Biochemist: An arginine stands out at this site, on a loop beside strands that carry methionines and more arginines. The target is the N-terminal part of a MaoC-like dehydratase domain-containing protein from Polyangiaceae, and the design is a 90-residue minibinder.

Target: MTTPAPGAASGAPHPVKLGPFDAEFLADLPYDPSVLFFDELLEVDAARSLVRCRMPTDRPMPLVDAQRAHPLLHPRHVAGAILVHATGMLGFVHAYHLLGLRHREGWIGYGTNIHRVVFRKLVQPGAPIEATCVATRSRLGVKRHMIRYEFEFRHEGSVCYEGDQTAVWMRVQDVPAMDSRAELGESERSLA

Starting binder: GKVYFFILTLILIDKDGDVALLFTYNLPYDSEEELKEFLRMALEDHVRDSEPYGDGEFTIIVENANGDLSQEDLDKILEIAEEILAEILS

Predicted complex (target, then binder):
Amino acid sequence: MTTPAPGAASGAPHPVKLGPFDAEFLADLPYDPSVLFFDELLEVDAARSLVRCRMPTDRPMPLVDAQRAHPLLHPRHVAGAILVHATGMLGFVHAYHLLGLRHREGWIGYGTNIHRVVFRKLVQPGAPIEATCVATRSRLGVKRHMIRYEFEFRHEGSVCYEGDQTAVWMRVQDVPAMDSRAELGESERSLA
Amino acid sequence: GKVYFFILTLILIDKDGDVALLFTYNLPYDSEEELKEFLRMALEDHVRDSEPYGDGEFTIIVENANGDLSQEDLDKILEIAEEILAEILS
Repeated sequence: MTTPAPGAASGAPHPVKLGPFDAEFLADLPYDPSVLFFDELLEVDAARSLVRCRMPTDRPMPLVDAQRAHPLLHPRHVAGAILVHATGMLGFVHAYHLLGLRHREGWIGYGTNIHRVVFRKLVQPGAPIEATCVATRSRLGVKRHMIRYEFEFRHEGSVCYEGDQTAVWMRVQDVPAMDSRAELGESERSLA
Repeated sequence: GKVYFFILTLILIDKDGDVALLFTYNLPYDSEEELKEFLRMALEDHVRDSEPYGDGEFTIIVENANGDLSQEDLDKILEIAEEILAEILS
């Protein structure tokens, strides 16, 4: 029997199931799963503050499917914009599984700085990418966190992307509510 | 409390006058304590990242993110940031 995350607001993390992402994580993600791009959680390591995920590239992908063929000068590839977006998705994987943060509890995150990004090689679709996110510096507060990450994406045995990026996580429920008459479902929202 | 946002730009100018490092953050705070904690992490990271470049000049720029801060508020944030940087470099 699987229960919701114990202690919803706090608490030690419960064991994390590797493999396909569970429905509770996907429902909590603030993006449609179609742009998560990762399909499997490969590793969670609390001691290193690390998550590692698999991104298939052998299926339709936005920004890849839209590329027009150019046999010599611009071959079809996994666009760099996808890789940058995917670092944000890894941030959500990290926050959910290692920090216990839940979007439904008012937690949001945004990238505040890209210190360094290197695109090491062009990625031809086919083999999956394995991507790692490690928190290297953290300031964890009650209402907000500032976290610096190192990202490494590997494709066919070598690095294709390196990232050194900082995000802020914050709890929006600490912000005064906007005019509730402008929001649908005032009473329904209060039931949540 | 109300959460304020500001833009922090941290610059290292090397001895030749070139920008060696430039980091820009959009940072929140709702208290001076939190402001100092976020500024300290950003400044410590900048100083650490600057070590391979040797001697250089640190420049801090503070700007409004969305218009909610007065110039007096921005000046105070800059003053606090400069004080923290001085502590880190001492």

Structural biologist: Every structure and outcome here is computed, not measured. The loop arginine is the target's R144. The binder meets the site mainly with its second strand, its first helix and the loop between them. Each candidate is compared with the parent sequence, the best design so far.

Biochemist: What does E34→R do in the binder's helix?

Structural biologist: It is predicted to destabilize the complex. E34 forms a salt bridge with the target's R144. Arginine still lies against R144 but cannot pair with it, and the binder's D30 loses its bridge to target K143. A positive charge probably suits this basic loop poorly.

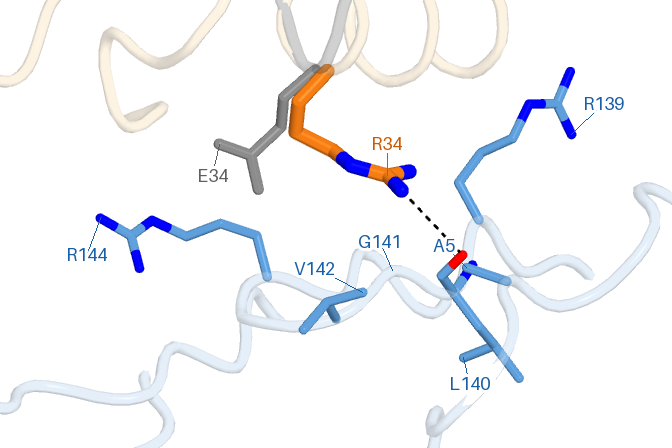
E34→R near target R144 and R139, with the old side chain gray, the new one orange and target residues blue. Here and below, any dashes link polar atoms that lie close in one sampled model; the text counts only contacts that most of the models share.

Biochemist: And L27→F, in the second strand?

Structural biologist: The predicted effect is strongly negative. Leucine rests on the target's M146, whereas phenylalanine yields no reliable placement of the binder. The ring may be too bulky, but there are no trustworthy contacts to show it.

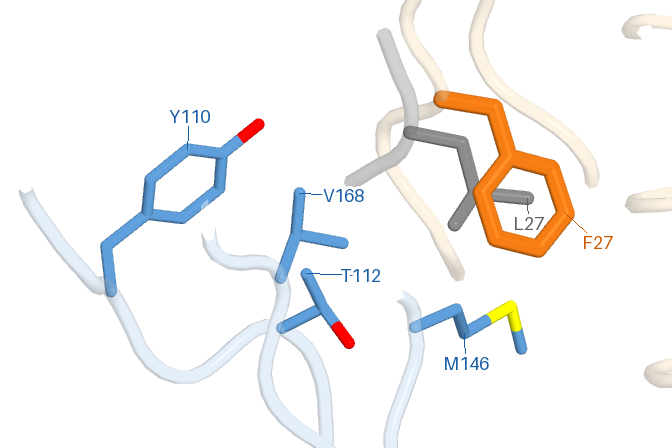
L27→F with target Y110, T112, M146 and V168.

Biochemist: How does F5→M + E37→Y fare?

Structural biologist: It is a poorer predicted binder. In the first strand, F5 touches the target's Y110 and M170, while methionine keeps only Y110. In the helix, Y37 hydrogen-bonds to target R139 and the L140 backbone but gives up the salt bridge to R139. Either loss could be responsible.

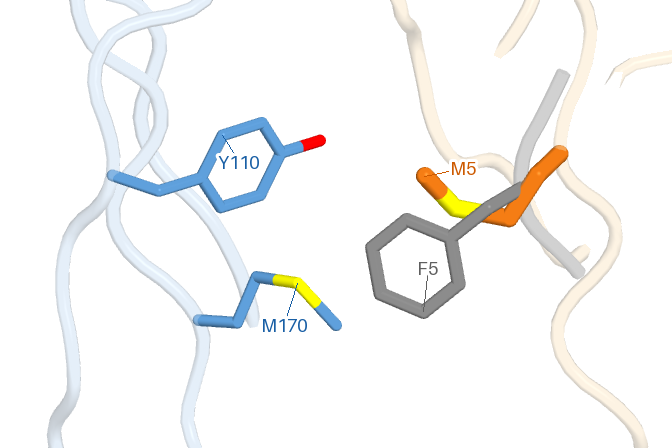
F5→M with target Y110 and M170.

Biochemist: What about G1→Y + T24→N?

Structural biologist: The score is essentially unchanged. The tyrosine at the binder's terminus only grazes target K143, and strand position 24 brushes target T112 and N113 with either side chain. Such marginal contacts seem to matter little, and the parent sequence stays.

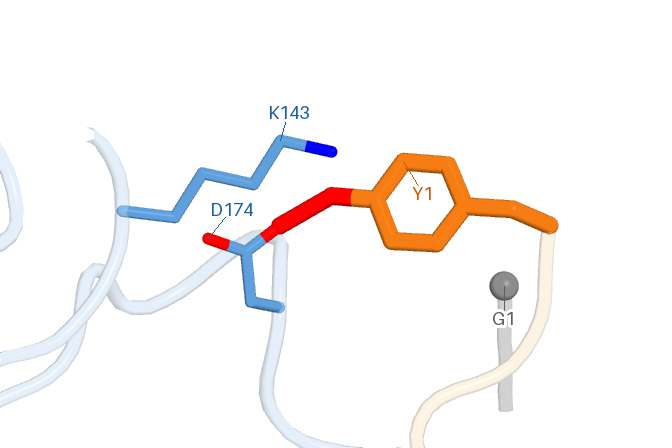
G1→Y with target K143 and D174.

Biochemist: Take Y25→Q + R48→Q.

Structural biologist: That candidate is inferior by the score. Y25 lies across the target's N113, H115 and M146. Glutamine hydrogen-bonds to T112 but leaves H115 and M146, and the binder's N26 loses its backbone hydrogen bonds to target Y110 and T112. In the helix, Q48 removes a like charge near target R137, so I suspect the strand substitution, though it is not isolated.

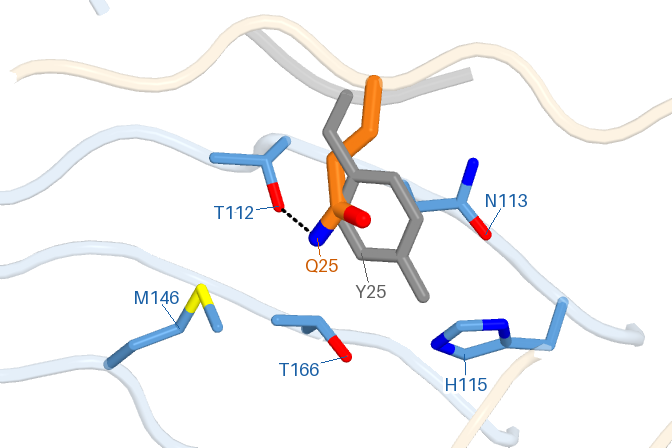
Y25→Q with target T112, N113, H115 and M146.

Biochemist: What happens with N66→Y, in a binder loop?

Structural biologist: It is predicted to stabilize the complex. Asparagine has no lasting contact, while tyrosine reaches the target's P176, and aromatic rings sit well against proline. Other contacts shift too, with binder Y25 gaining target T166 and binder F5 leaving target Y110. This becomes the parent sequence.

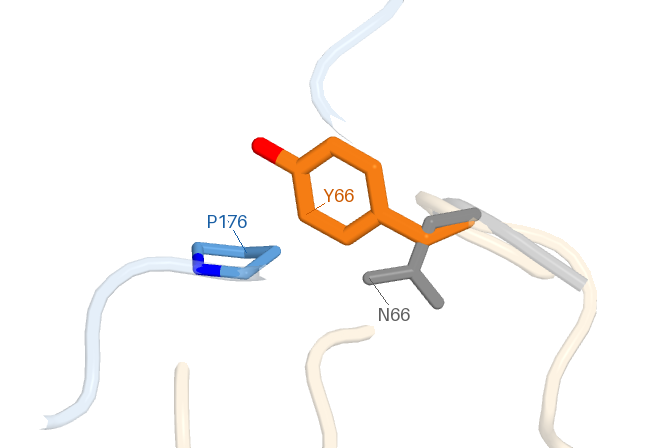
N66→Y with target P176.

Biochemist: And L22→Q + M41→F?

Structural biologist: This is a better predicted binder. Strand position 22 stays clear of the target either way. Helix residue M41 lies on target R137, S138, R139 and M146 through R148. Phenylalanine keeps all but I147 and adds a backbone hydrogen bond to R137, while binder F5 regains target Y110. A flat ring plausibly fits among the arginine stems and methionine, although Q22 may contribute. Both substitutions carry forward.

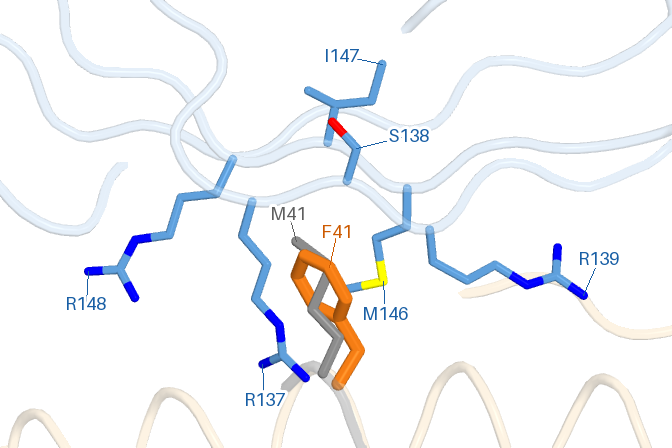
M41→F with target R137, S138, R139, M146 and R148.

Biochemist: What does E44→R do, a turn further along?

Structural biologist: Its predicted effect is negative. E44 forms a salt bridge with the target's R137, which arginine hardly contacts. As at position 34, an attraction gives way to a likely repulsion.

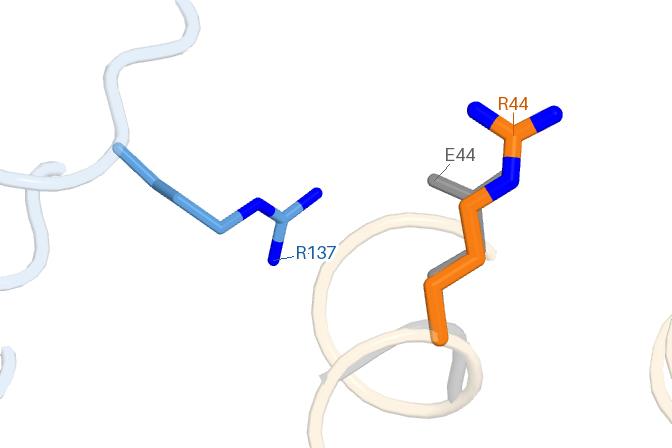
E44→R with target R137.

Biochemist: How about D30→K + E34→Y?

Structural biologist: The pair is predicted to destabilize the complex greatly. The binder's loop residue D30 bridges to target K143 and R144, and E34 to R144. All of that charge pairing goes: K30 skims target D174 and V175, while Y34 leans on R144 and M170. The backbone bonding of binder N26 also rearranges, losing target Y110. The basic loop apparently needs acidic partners.

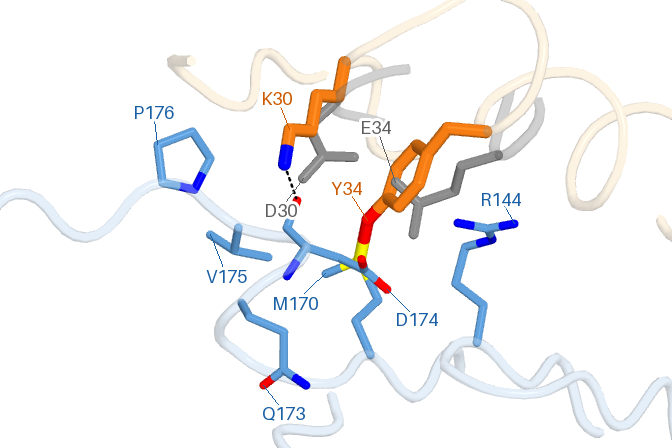
D30→K + E34→Y with target R144, M170, D174 and V175.

Biochemist: And F41→M + E44→Y?

Structural biologist: It is inferior by the score. Back as methionine, position 41 loses the hydrogen bond to target R137 and the contacts with S138, R139 and R148. Y44 touches R137 without a salt bridge. This fits the earlier results at both positions but does not separate them.

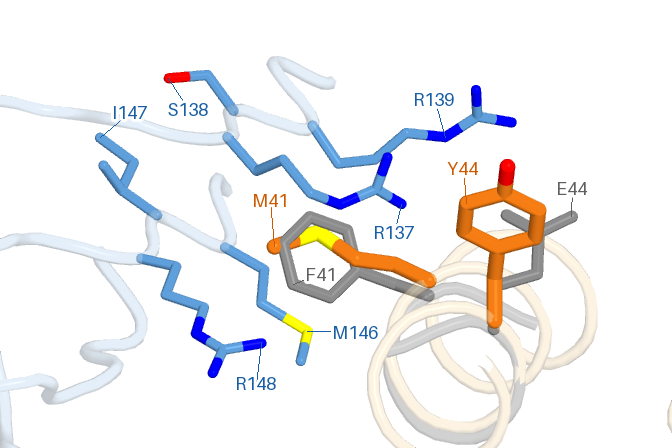
F41→M + E44→Y with target R137, S138, R139, M146 and R148.

Biochemist: What comes of E37→L + R48→Q?

Structural biologist: A much poorer predicted binder. Leucine replaces the salt bridge to target R139 with nonpolar contact. Q48 escapes the like charges of target R137 and R148 but finds no partner. Binder P28 also leaves target R144, and binder F41 leaves R148. The lost bridge is a plausible cause, though R48 might have a role its contacts do not reveal.

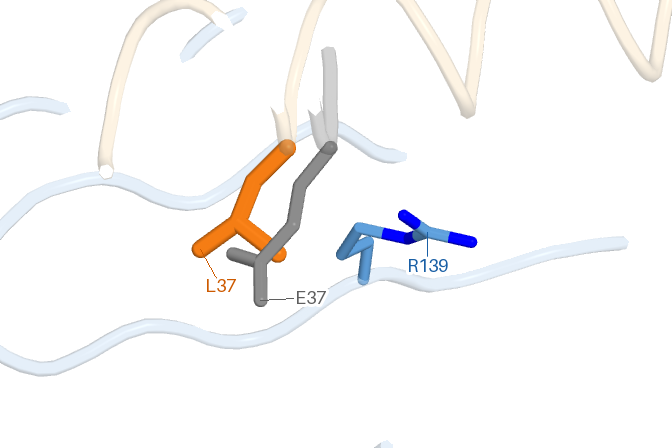
E37→L with target R139.

Biochemist: What about V3→L + E34→Y?

Structural biologist: The predicted effect is heavily negative. In the binder's opening loop, V3 touches target R144, while leucine turns to Y110 and M170, and binder F5 loses M170. Y34 again lacks the salt bridge to R144, and binder N26 again loses its bond to Y110. The resemblance to the other Y34 candidate points to the tyrosine without clearing the leucine.

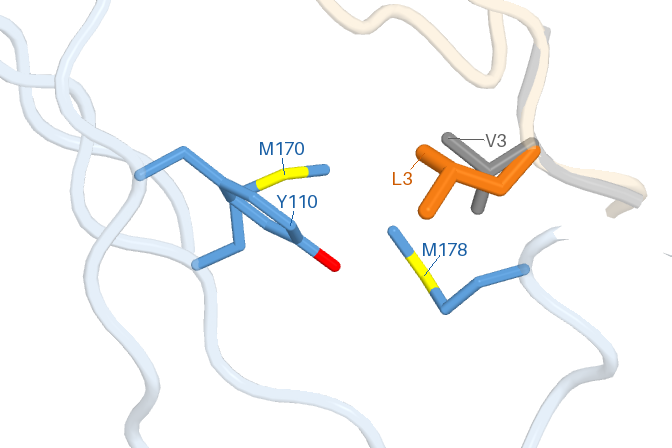
V3→L with target Y110, M170 and M178.

Biochemist: And T24→D + P28→I, both in the second strand?

Structural biologist: That is far inferior by the score. D24 gains a backbone hydrogen bond to target N113. P28 sits against target R144 and V168, whereas isoleucine trades V168 for M170, which binder F5 loses. Proline's compact ring and constrained backbone may matter here, though the aspartate could share the blame.

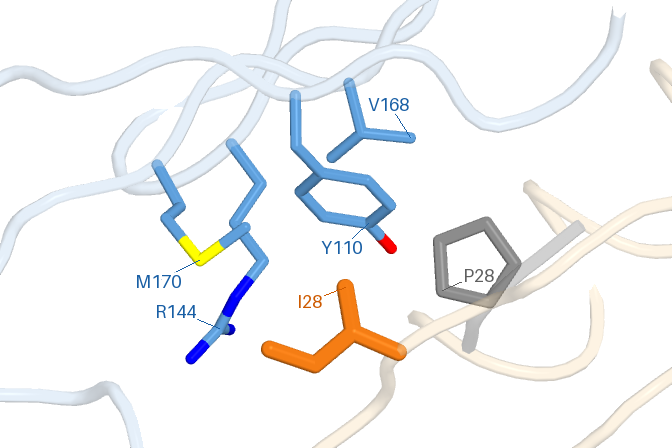
P28→I with target Y110, R144, V168 and M170.

Biochemist: How does D45→G fare in the helix?

Structural biologist: It is predicted to destabilize the complex. D45 forms salt bridges with the target's R137 and R148, and glycine is left with only a faint touch. Besides removing that charge pairing, glycine may loosen the helix.

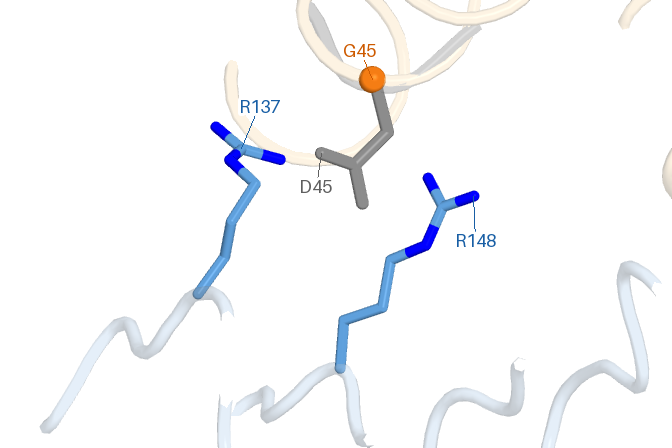
D45→G with target R137 and R148.

Biochemist: What does L27→F + R48→L give?

Structural biologist: Another much poorer predicted binder. F27 reaches target M146 as leucine does, but the binder shifts, and its N26 loses a backbone hydrogen bond to target T112. L48 makes no steady contact. Since F27 alone also fares badly, crowding by the ring is the likelier explanation.

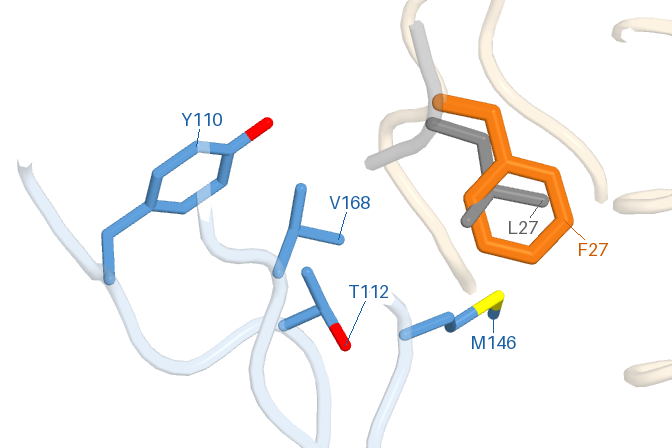
L27→F with target Y110, T112, M146 and V168.

Biochemist: And P28→Y?

Structural biologist: Its predicted effect is sharply negative. Tyrosine keeps proline's contacts with target R144 and V168, adds M170 and hydrogen-bonds to R144. Yet the binder moves: its F5 leaves target Y110 and M170, and its N26 loses the bond to Y110. As with isoleucine, a larger residue seems to gain contact at its neighbors' expense.

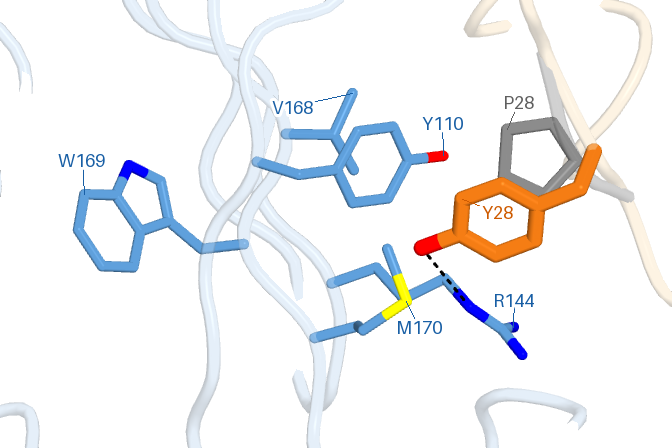
P28→Y with target Y110, R144, V168 and M170.

Biochemist: What about F23→W + H46→F?

Structural biologist: It is superior by the score, and both substitutions are kept. Strand position 23 rests on target H115 before and after, and helix position 46 makes no persistent target contact. The contacts do not explain the gain. Tryptophan may cover the histidine better, or F46 may firm up the binder's own fold.

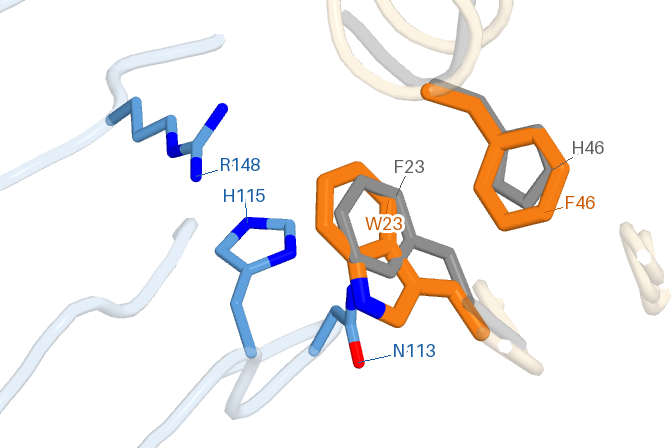
F23→W + H46→F with target N113, H115 and R148.

Biochemist: Which design is best overall?

Structural biologist: The one carrying L22→Q + F23→W + M41→F + H46→F + N66→Y. It is a far better predicted binder than the start, with a confidently modelled interface.

Final binder: GKVYFFILTLILIDKDGDVALQWTYNLPYDSEEELKEFLRFALEDFVRDSEPYGDGEFTIIVENAYGDLSQEDLDKILEIAEEILAEILS

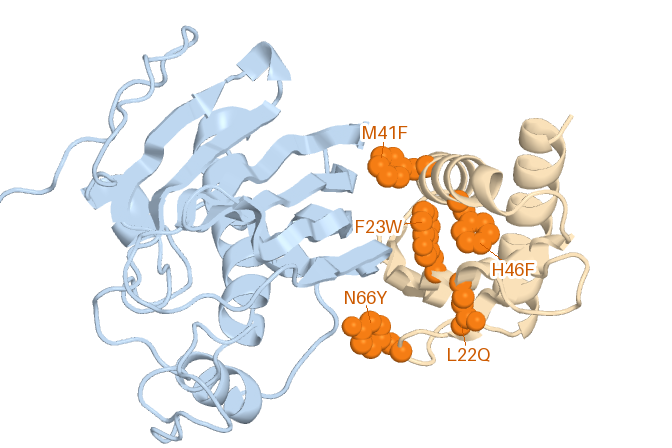
The final complex, with the target pale blue, the binder pale orange and side chains that differ from the start as orange spheres.

Biochemist: So what does this target want from a binder?

Structural biologist: The predictions favor acidic side chains facing its basic ones: binder D30 and E34 at the K143 and R144 loop, E37 at R139, and E44 and D45 at R137, with D45 also reaching R148. They favor a strand held by N26's backbone bonds to target Y110 and T112, with leucine at 27 against M146 and proline at 28 against R144 and V168.

Around these, the best design uses aromatic rings: F5 on target Y110 and M170, W23 and Y25 at H115, F41 among the arginines and M146, and Y66 on P176. Of the retained substitutions, only Y66 is supported in isolation. The predictions argue against reversing or removing the paired negative charges, even for extra surface contact, and against bulkier residues at 27 or 28, which appear to disturb the strand's fit.